A binder for this site has to satisfy two kinds of surface at once. The target, a PIN domain-containing protein from Streptomyces, offers greasy and aromatic side chains set closely among arginines, serines and exposed backbone. Nonpolar side chains can cover the first kind, but the second needs partners with the right charge or hydrogen-bonding ability. PIN domains are best known as nucleases.

Target sequence: MTELDAGPLDGTAMVADSFALYALATEHSDAARQLYAALQRGRLTLTVSTLAVATASAMRTCWDEYCPERHRPDSATLVRRLCTGPGVEVADMSVEASVAAGRLYASSSAVRIEGPEVLSSCHSVVLAQELGRDVLTVPRAAYCYSGSAVQELRCRTVLF

Starting binder sequence: GPSKEEVEKLLRNIGSILIENYPNSKRIAREILSEMHEIIEKYGGEHKNEFYKIIDEVMKALP

In silico complex, binder last:
Amino acid sequence: MTELDAGPLDGTAMVADSFALYALATEHSDAARQLYAALQRGRLTLTVSTLAVATASAMRTCWDEYCPERHRPDSATLVRRLCTGPGVEVADMSVEASVAAGRLYASSSAVRIEGPEVLSSCHSVVLAQELGRDVLTVPRAAYCYSGSAVQELRCRTVLF
Amino acid sequence: GPSKEEVEKLLRNIGSILIENYPNSKRIAREILSEMHEIIEKYGGEHKNEFYKIIDEVMKALP
């Protein structure tokens, strides 16, 4: 099995957004399974916002193009298991971070491209900026980080 | 919905993420280009042909 395209993540600390949490928790791809195993072995650590946890827990659609089981995973149970396991820290949402995330969201996109997952990604950006860390996410979530306001912050994303 | 300028900027920024950070990953390129196609089909309206040129530019910039 080919290893992750995201390069060596060993020893890194990142902020994971809701898409990353969902992909990891459901082990939706080979890359997700390998990264989950690395997380469990202490090879990386993730900080996640409470909004990212809530958003990932609400995801019910297998968005991998050819999900072999074509099932609706129990996302809430799997996300809880991931977030209470090794290497994951859930960060409280401060008033200041919440306001900053709202401003970033309001500055970033038109209504039709926006959604609750975009707001959640904005909060992940704010958390990553506060911690000086990159945001771990998946390729399909790139649109959440492509608005001008997010790009001006130079928040780096790591795709898996 | 989003304006032509907003869609164009979104597509170019998504393409730049691919080109600048993952130029050699065929898997990530496929996924990002697919996302760009979906955005164009959903939001492109009268400008789809113009927006598809952006995908061509991104593909030419990859090794």

The binder is a 63-residue helical miniprotein that meets the target mainly through its first two helices and the loop between them. On helix 1, Leu10 and Ile14 cover the target's Ile113 and Tyr143, while Lys9 and Asn13 hydrogen-bond to its Ser148 and to the backbone of its Ser146. In the loop, Tyr22 reaches the target's Leu159. On helix 2, Arg27 hydrogen-bonds to the backbone of the target's Phe160, Ile28, Glu31 and Ile32 line its Pro139, and Tyr43 sits against its Arg112 and Ile113. All structures and outcomes here are computed, not measured: each effect on binding is inferred from a modelled complex and how favorable its interface appears. Each variant is compared with the parent, the best design so far.

The first variant carries E31L, on helix 2, and its predicted affinity falls. In the parent, Glu31 rests against the target's Pro139; with Leu31, the prediction no longer settles on a trustworthy pose. Leucine might be expected to suit a proline, so the contacts do not explain the loss. Glu31 stays.

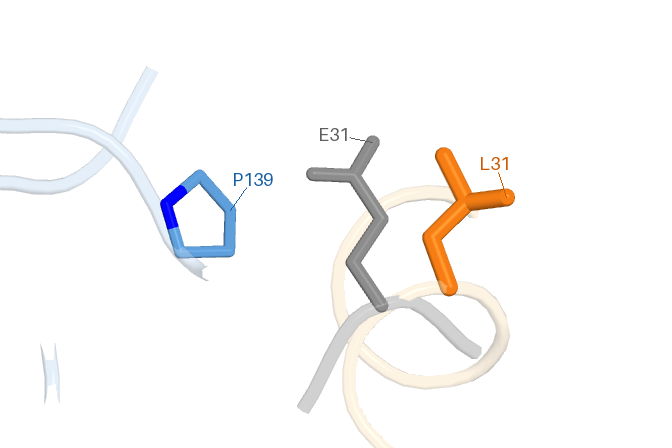
Close-up of E31L laid onto the parent's pose, with the old side chain in gray, the new one in orange and the target's Pro139 in blue. Dashes in these pictures mark polar contacts in a single prediction; the description keeps to bonds found in a majority of the models.

N13D, on helix 1, leaves predicted affinity about level. Asn13 hydrogen-bonds to the backbone of the target's Ser146; Asp13 still touches Ser146 but hydrogen-bonds to the target's Ser109 instead. Lys9 loses its hydrogen bond to the target's Ser148. One polar contact probably offsets another, and the parent keeps Asn13.

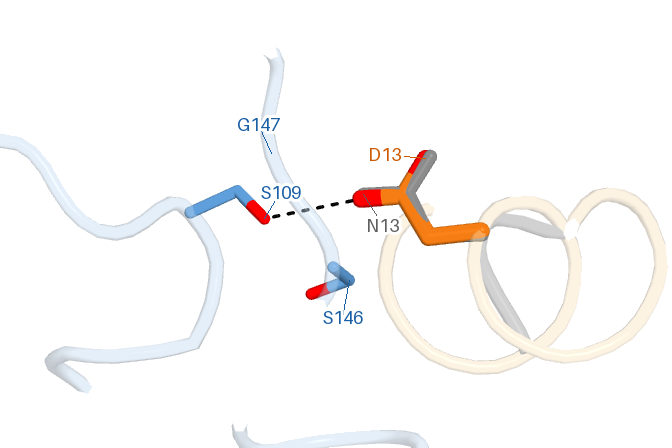
Close-up of N13D, the parent laid onto the variant's pose, with the target's Ser109, Ser146 and Gly147.

With I39N, on helix 2, predicted affinity falls. Ile39 only grazes the target's Tyr143 in the parent, yet the Asn39 variant has no dependable modelled pose. A likely reason is that a polar amide is a poor substitute for a nonpolar side chain here. The parent is unchanged.

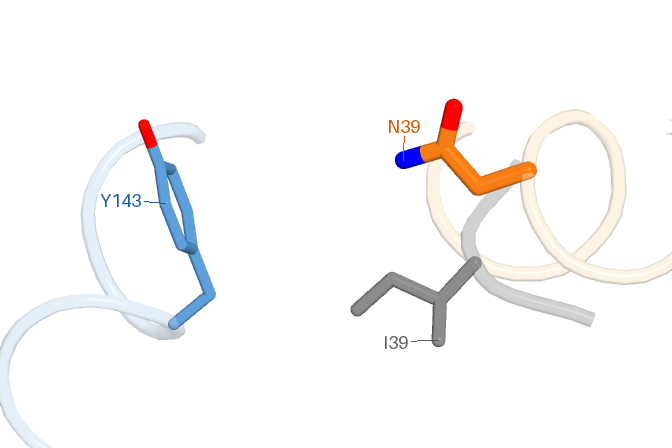
Close-up of I39N laid onto the parent's pose, with the target's Tyr143.

L10I, on helix 1, gives a rise in predicted affinity. Leu10 lies against the target's Ile113 and Tyr143, whereas Ile10 keeps only the Ile113 contact. The contact list therefore does not account for the gain; the different branching may simply fit better. Ile10 is carried forward in the new parent.

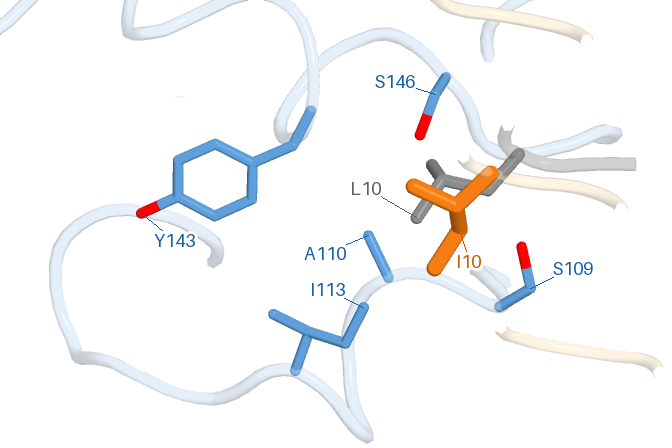
Close-up of L10I, with the target's Ser109, Ala110, Ile113, Tyr143 and Ser146.

E35F, on helix 2, brings no real change in predicted affinity. Glu35 sits against the target's Arg140; Phe35 keeps that contact and adds the target's Tyr143, while Lys9 again loses its hydrogen bond to Ser148. The aromatic ring plausibly makes up for the missing negative charge. Glu35 remains.

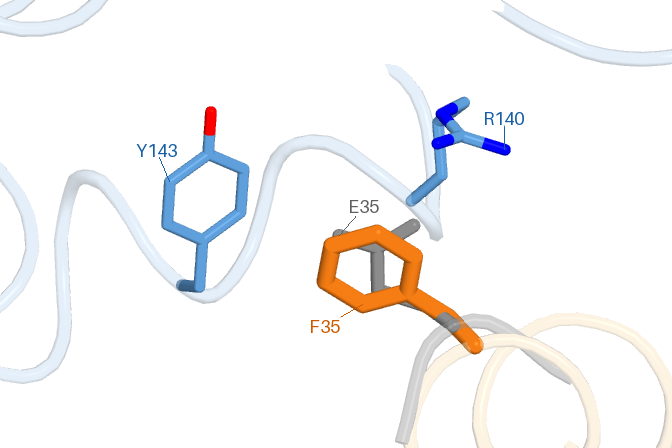
Close-up of E35F, with the target's Arg140 and Tyr143.

When E6R is made near the start of helix 1, predicted affinity falls. Glu6 forms a salt bridge with the target's Arg112 in the parent, and with Arg6 the model finds no reliable pose. The inference is simple: two positive charges now face each other where opposite charges had paired. The parent retains Glu6.

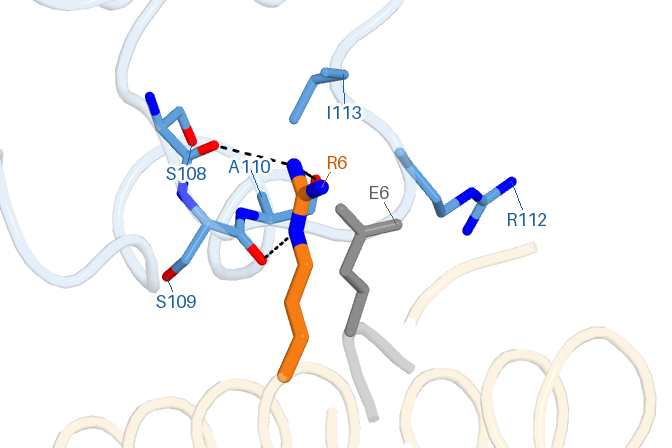
Close-up of E6R, with the target's Ser108, Ser109, Ala110, Arg112 and Ile113.

R27L, early in helix 2, also sees predicted affinity fall. Arg27 hydrogen-bonds to the backbone of the target's Phe160, and the Leu27 variant yields no pose worth trusting. Leucine's side chain cannot hydrogen-bond, which probably explains the loss. Arg27 stays in the parent.

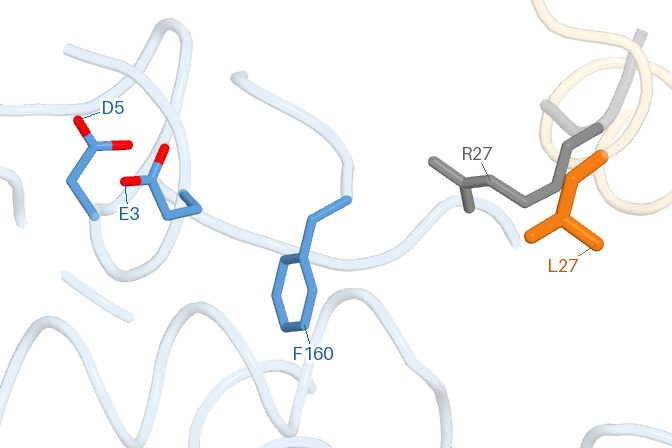
Close-up of R27L, with the target's Glu3, Asp5 and Phe160.

I28V, the neighboring position on helix 2, holds predicted affinity steady. Val28 touches the target's Pro139 and Leu159 just as Ile28 does. Elsewhere, Ile17 gains contact with the target's Tyr145 while Tyr22 loses its hold on Leu159. The slightly smaller side chain seems to fill the same role, but the parent keeps Ile28.

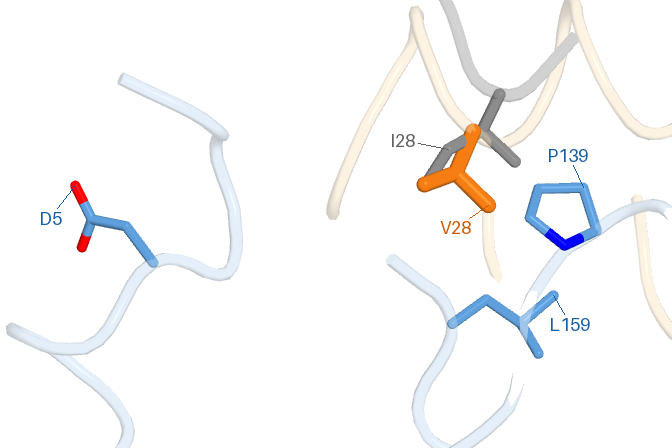
Close-up of I28V, with the target's Asp5, Pro139 and Leu159.

For S25R, in the loop ahead of helix 2, predicted affinity falls. Ser25 has only a marginal contact with the target's Glu3. Arg25 could in principle pair with that acid, yet the variant has no convincing modelled pose, and the contacts do not say why. Ser25 is kept.

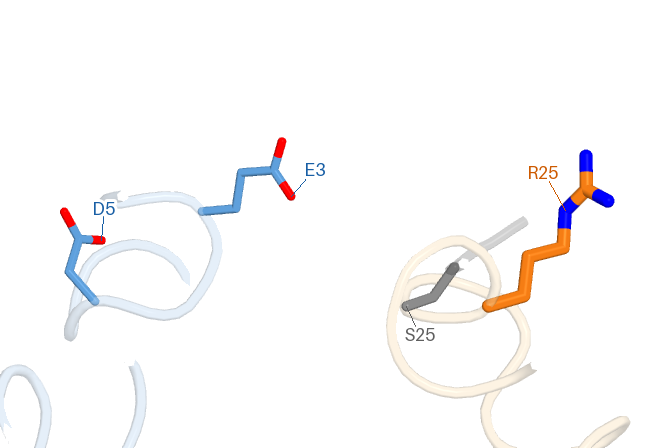
Close-up of S25R, with the target's Glu3 and Asp5.

E35L returns to the helix 2 position beside the target's Arg140, and predicted affinity falls. The Leu35 variant loses a confident pose altogether. Leucine has neither glutamate's charge nor phenylalanine's aromatic ring, which may be why it fails to hold its place beside an arginine when Phe35 can. The parent still has Glu35.

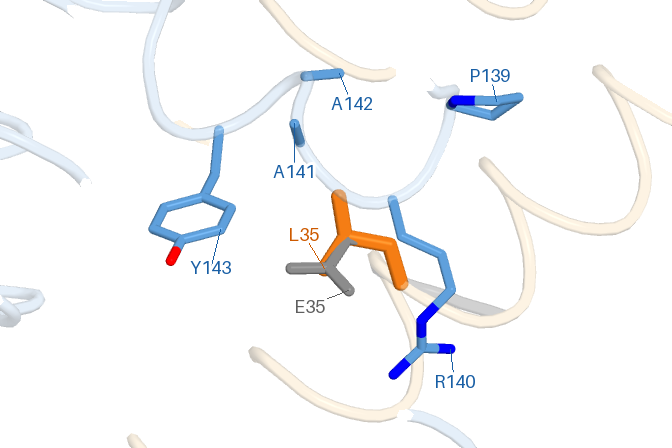
Close-up of E35L laid onto the parent's pose, with the target's Pro139, Arg140, Ala141, Ala142 and Tyr143.

R27Y puts an aromatic side chain at position 27 of helix 2, and predicted affinity falls. Arg27's hydrogen bond to the backbone of Phe160 has no confirmed replacement, because the Tyr27 model does not dock with confidence. Tyrosine can hydrogen-bond, but like leucine it lacks arginine's positive charge, a plausible common cause. Arg27 remains.

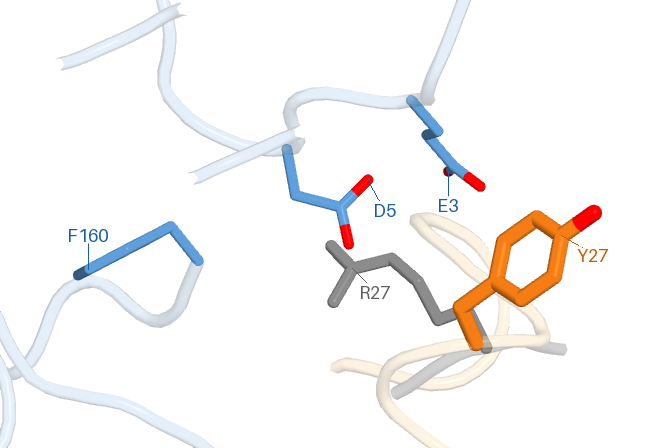
Close-up of R27Y laid onto the parent's pose, with the target's Glu3, Asp5 and Phe160.

I28W, on helix 2, makes predicted affinity fall. Ile28 nestles against the target's Pro139 and Leu159; with Trp28, no placement of the binder is predicted reliably. Since valine is tolerated here, sheer bulk is the likely problem. The parent keeps Ile28.

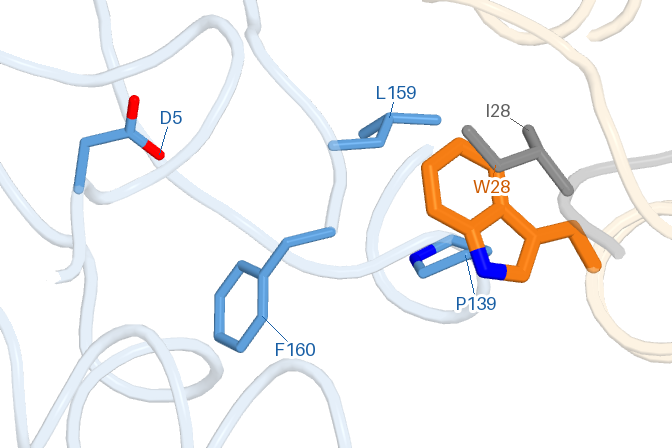
Close-up of I28W, with the target's Asp5, Pro139, Leu159 and Phe160.

K9R, on helix 1, leaves predicted affinity essentially where it was. Lys9 hydrogen-bonds to the target's Ser148, but Arg9 only brushes it, and Tyr22 also loses its contacts with Leu159. Those losses would suggest a penalty, so the contacts do not explain the level result. Lys9 is retained.

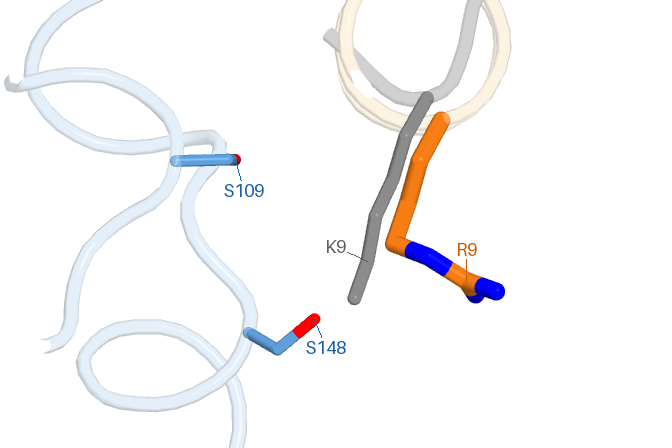
Close-up of K9R, with the target's Ser109 and Ser148.

I32L, at the middle of helix 2, lowers predicted affinity. Ile32 lies on the target's Pro139, while the Leu32 variant gives no secure pose. The two side chains are equally greasy and equal in atom count, so the difference may lie in their branching. Ile32 stays.

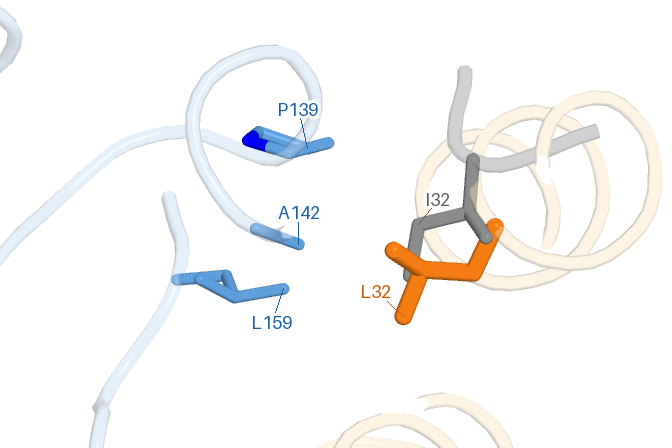
Close-up of I32L, with the target's Pro139, Ala142 and Leu159.

N13D comes up again, now on a parent that carries Ile10, and predicted affinity rises. Asn13 hydrogen-bonds to the backbone of the target's Ser146; Asp13 hydrogen-bonds to Ser146 and to the backbone of Gly147. Ile10 also gains contact with the target's Tyr143, though Lys9 loses Ser148. The same change was neutral beside Leu10, so its value appears to depend on its surroundings. Asp13 joins the parent.

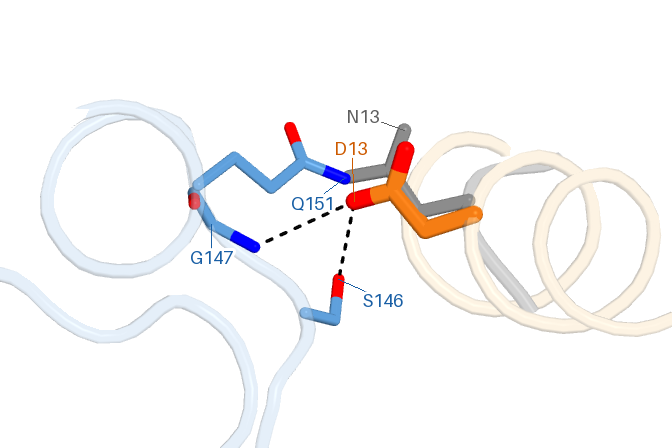
Close-up of N13D, with the target's Ser146, Gly147 and Gln151.

Y43V, toward the end of helix 2, makes predicted affinity fall sharply. Tyr43 both covers the target's Ile113 and hydrogen-bonds to its backbone. The Val43 variant has no pose that can be relied on. Valine lacks the aromatic ring and the hydroxyl, and so probably cannot do either job well. Tyr43 stays.

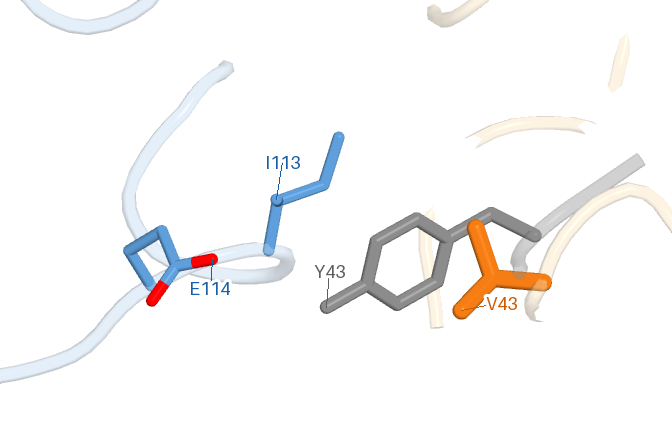
Close-up of Y43V laid onto the parent's pose, with the target's Ile113 and Glu114.

With I17Y, on helix 1, predicted affinity rises sharply. Ile17 barely reaches the target's Ala142, Thr157 and Leu159, whereas Tyr17 lies against Ala142, Tyr145 and Ser146 and hydrogen-bonds to Thr157. Tyr22 shifts its hydrogen bonding from Leu159 to Thr157, Ile32 gains Ala142, and Ile10 and Ile14 each give up a contact. A larger aromatic side chain with a hydroxyl plausibly suits this mixed surface. Tyr17 enters the parent.

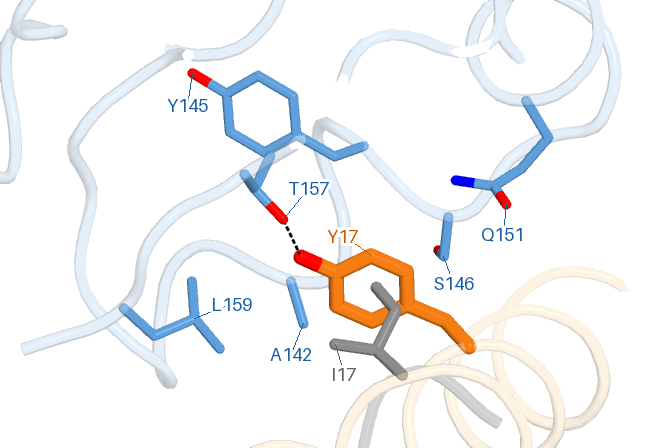
Close-up of I17Y, with the target's Ala142, Tyr145, Ser146, Gln151, Thr157 and Leu159.

E31R, on helix 2, causes predicted affinity to fall. Arg31 keeps Pro139, forms a salt bridge with the target's Glu3 and hydrogen-bonds to the backbone of Phe160. Yet Arg27 loses its own hydrogen bond to Phe160, and Ile28 loses Leu159. The new contacts may come at the expense of established ones. Glu31 is kept.

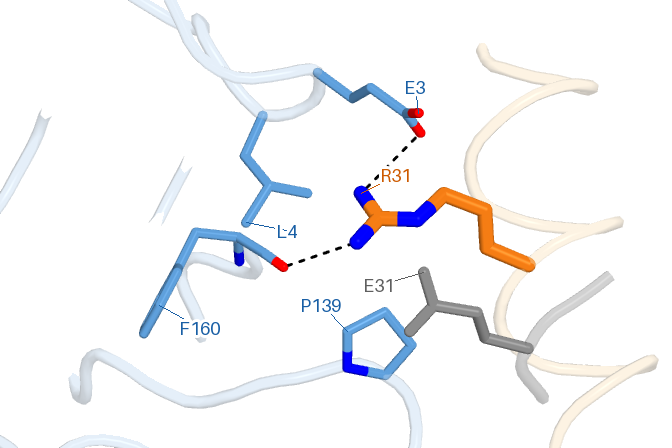
Close-up of E31R, with the target's Glu3, Leu4, Pro139 and Phe160.

S25K, in the loop, leaves predicted affinity about the same. Ser25 has no steady contact with the target, while Lys25 rests against Glu3. That contact is probably too peripheral to matter much. The parent keeps Ser25.

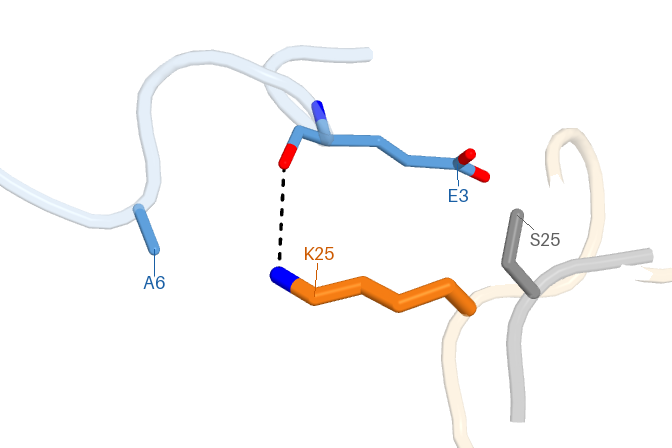
Close-up of S25K, with the target's Glu3 and Ala6.

The best design is therefore the starting binder with L10I, N13D and I17Y, and its predicted affinity is far above that of the start.

Final binder sequence: GPSKEEVEKILRDIGSYLIENYPNSKRIAREILSEMHEIIEKYGGEHKNEFYKIIDEVMKALP

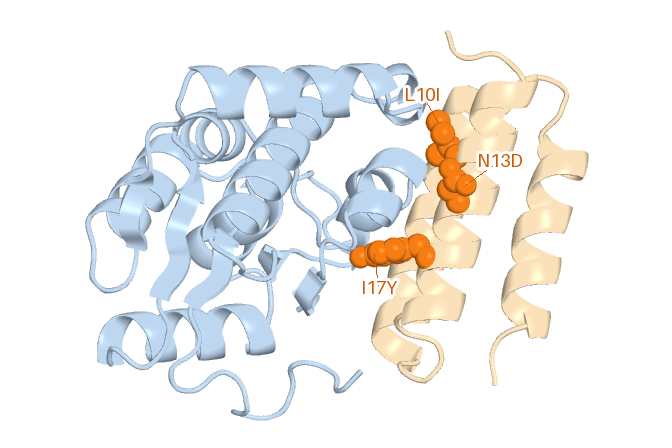
The whole final complex, with the target in pale blue, the binder in pale orange and the side chains that differ from the start as orange spheres.

The predictions favor a binder that matches each patch of this target with its own chemistry. On helix 1, position 17 wants a tyrosine, which covers Ala142 and Tyr145 and reaches Thr157. Position 10 favors isoleucine over leucine against Ile113. Position 13 favors aspartate near Ser146 and Gly147, though only with Ile10 already present. Position 6 should stay acidic to pair with Arg112; a positive charge there is best avoided.

On helix 2, Tyr43 looks essential beside Ile113, at least compared with valine. Arg27 outperforms both leucine and tyrosine at the Phe160 backbone. Position 28 accepts isoleucine or valine but not tryptophan, and position 32 prefers isoleucine to leucine near Pro139 and Ala142. Position 39 should stay nonpolar rather than become asparagine. Glutamate suits position 35, facing Arg140; phenylalanine is tolerated there, leucine is not. Glutamate is also the best choice tried at position 31, even though arginine gains a salt bridge.

Some positions matter less or remain open. Lys9 can become arginine at no clear cost, and position 25 gains nothing from lysine and loses with arginine. Tyr22, Ile14 and Lys42, which pairs with Glu114, make contacts in the final model but are never varied, so their importance is untested. The broader caution is that an added contact is not always a predicted gain, especially when it disturbs contacts already in place.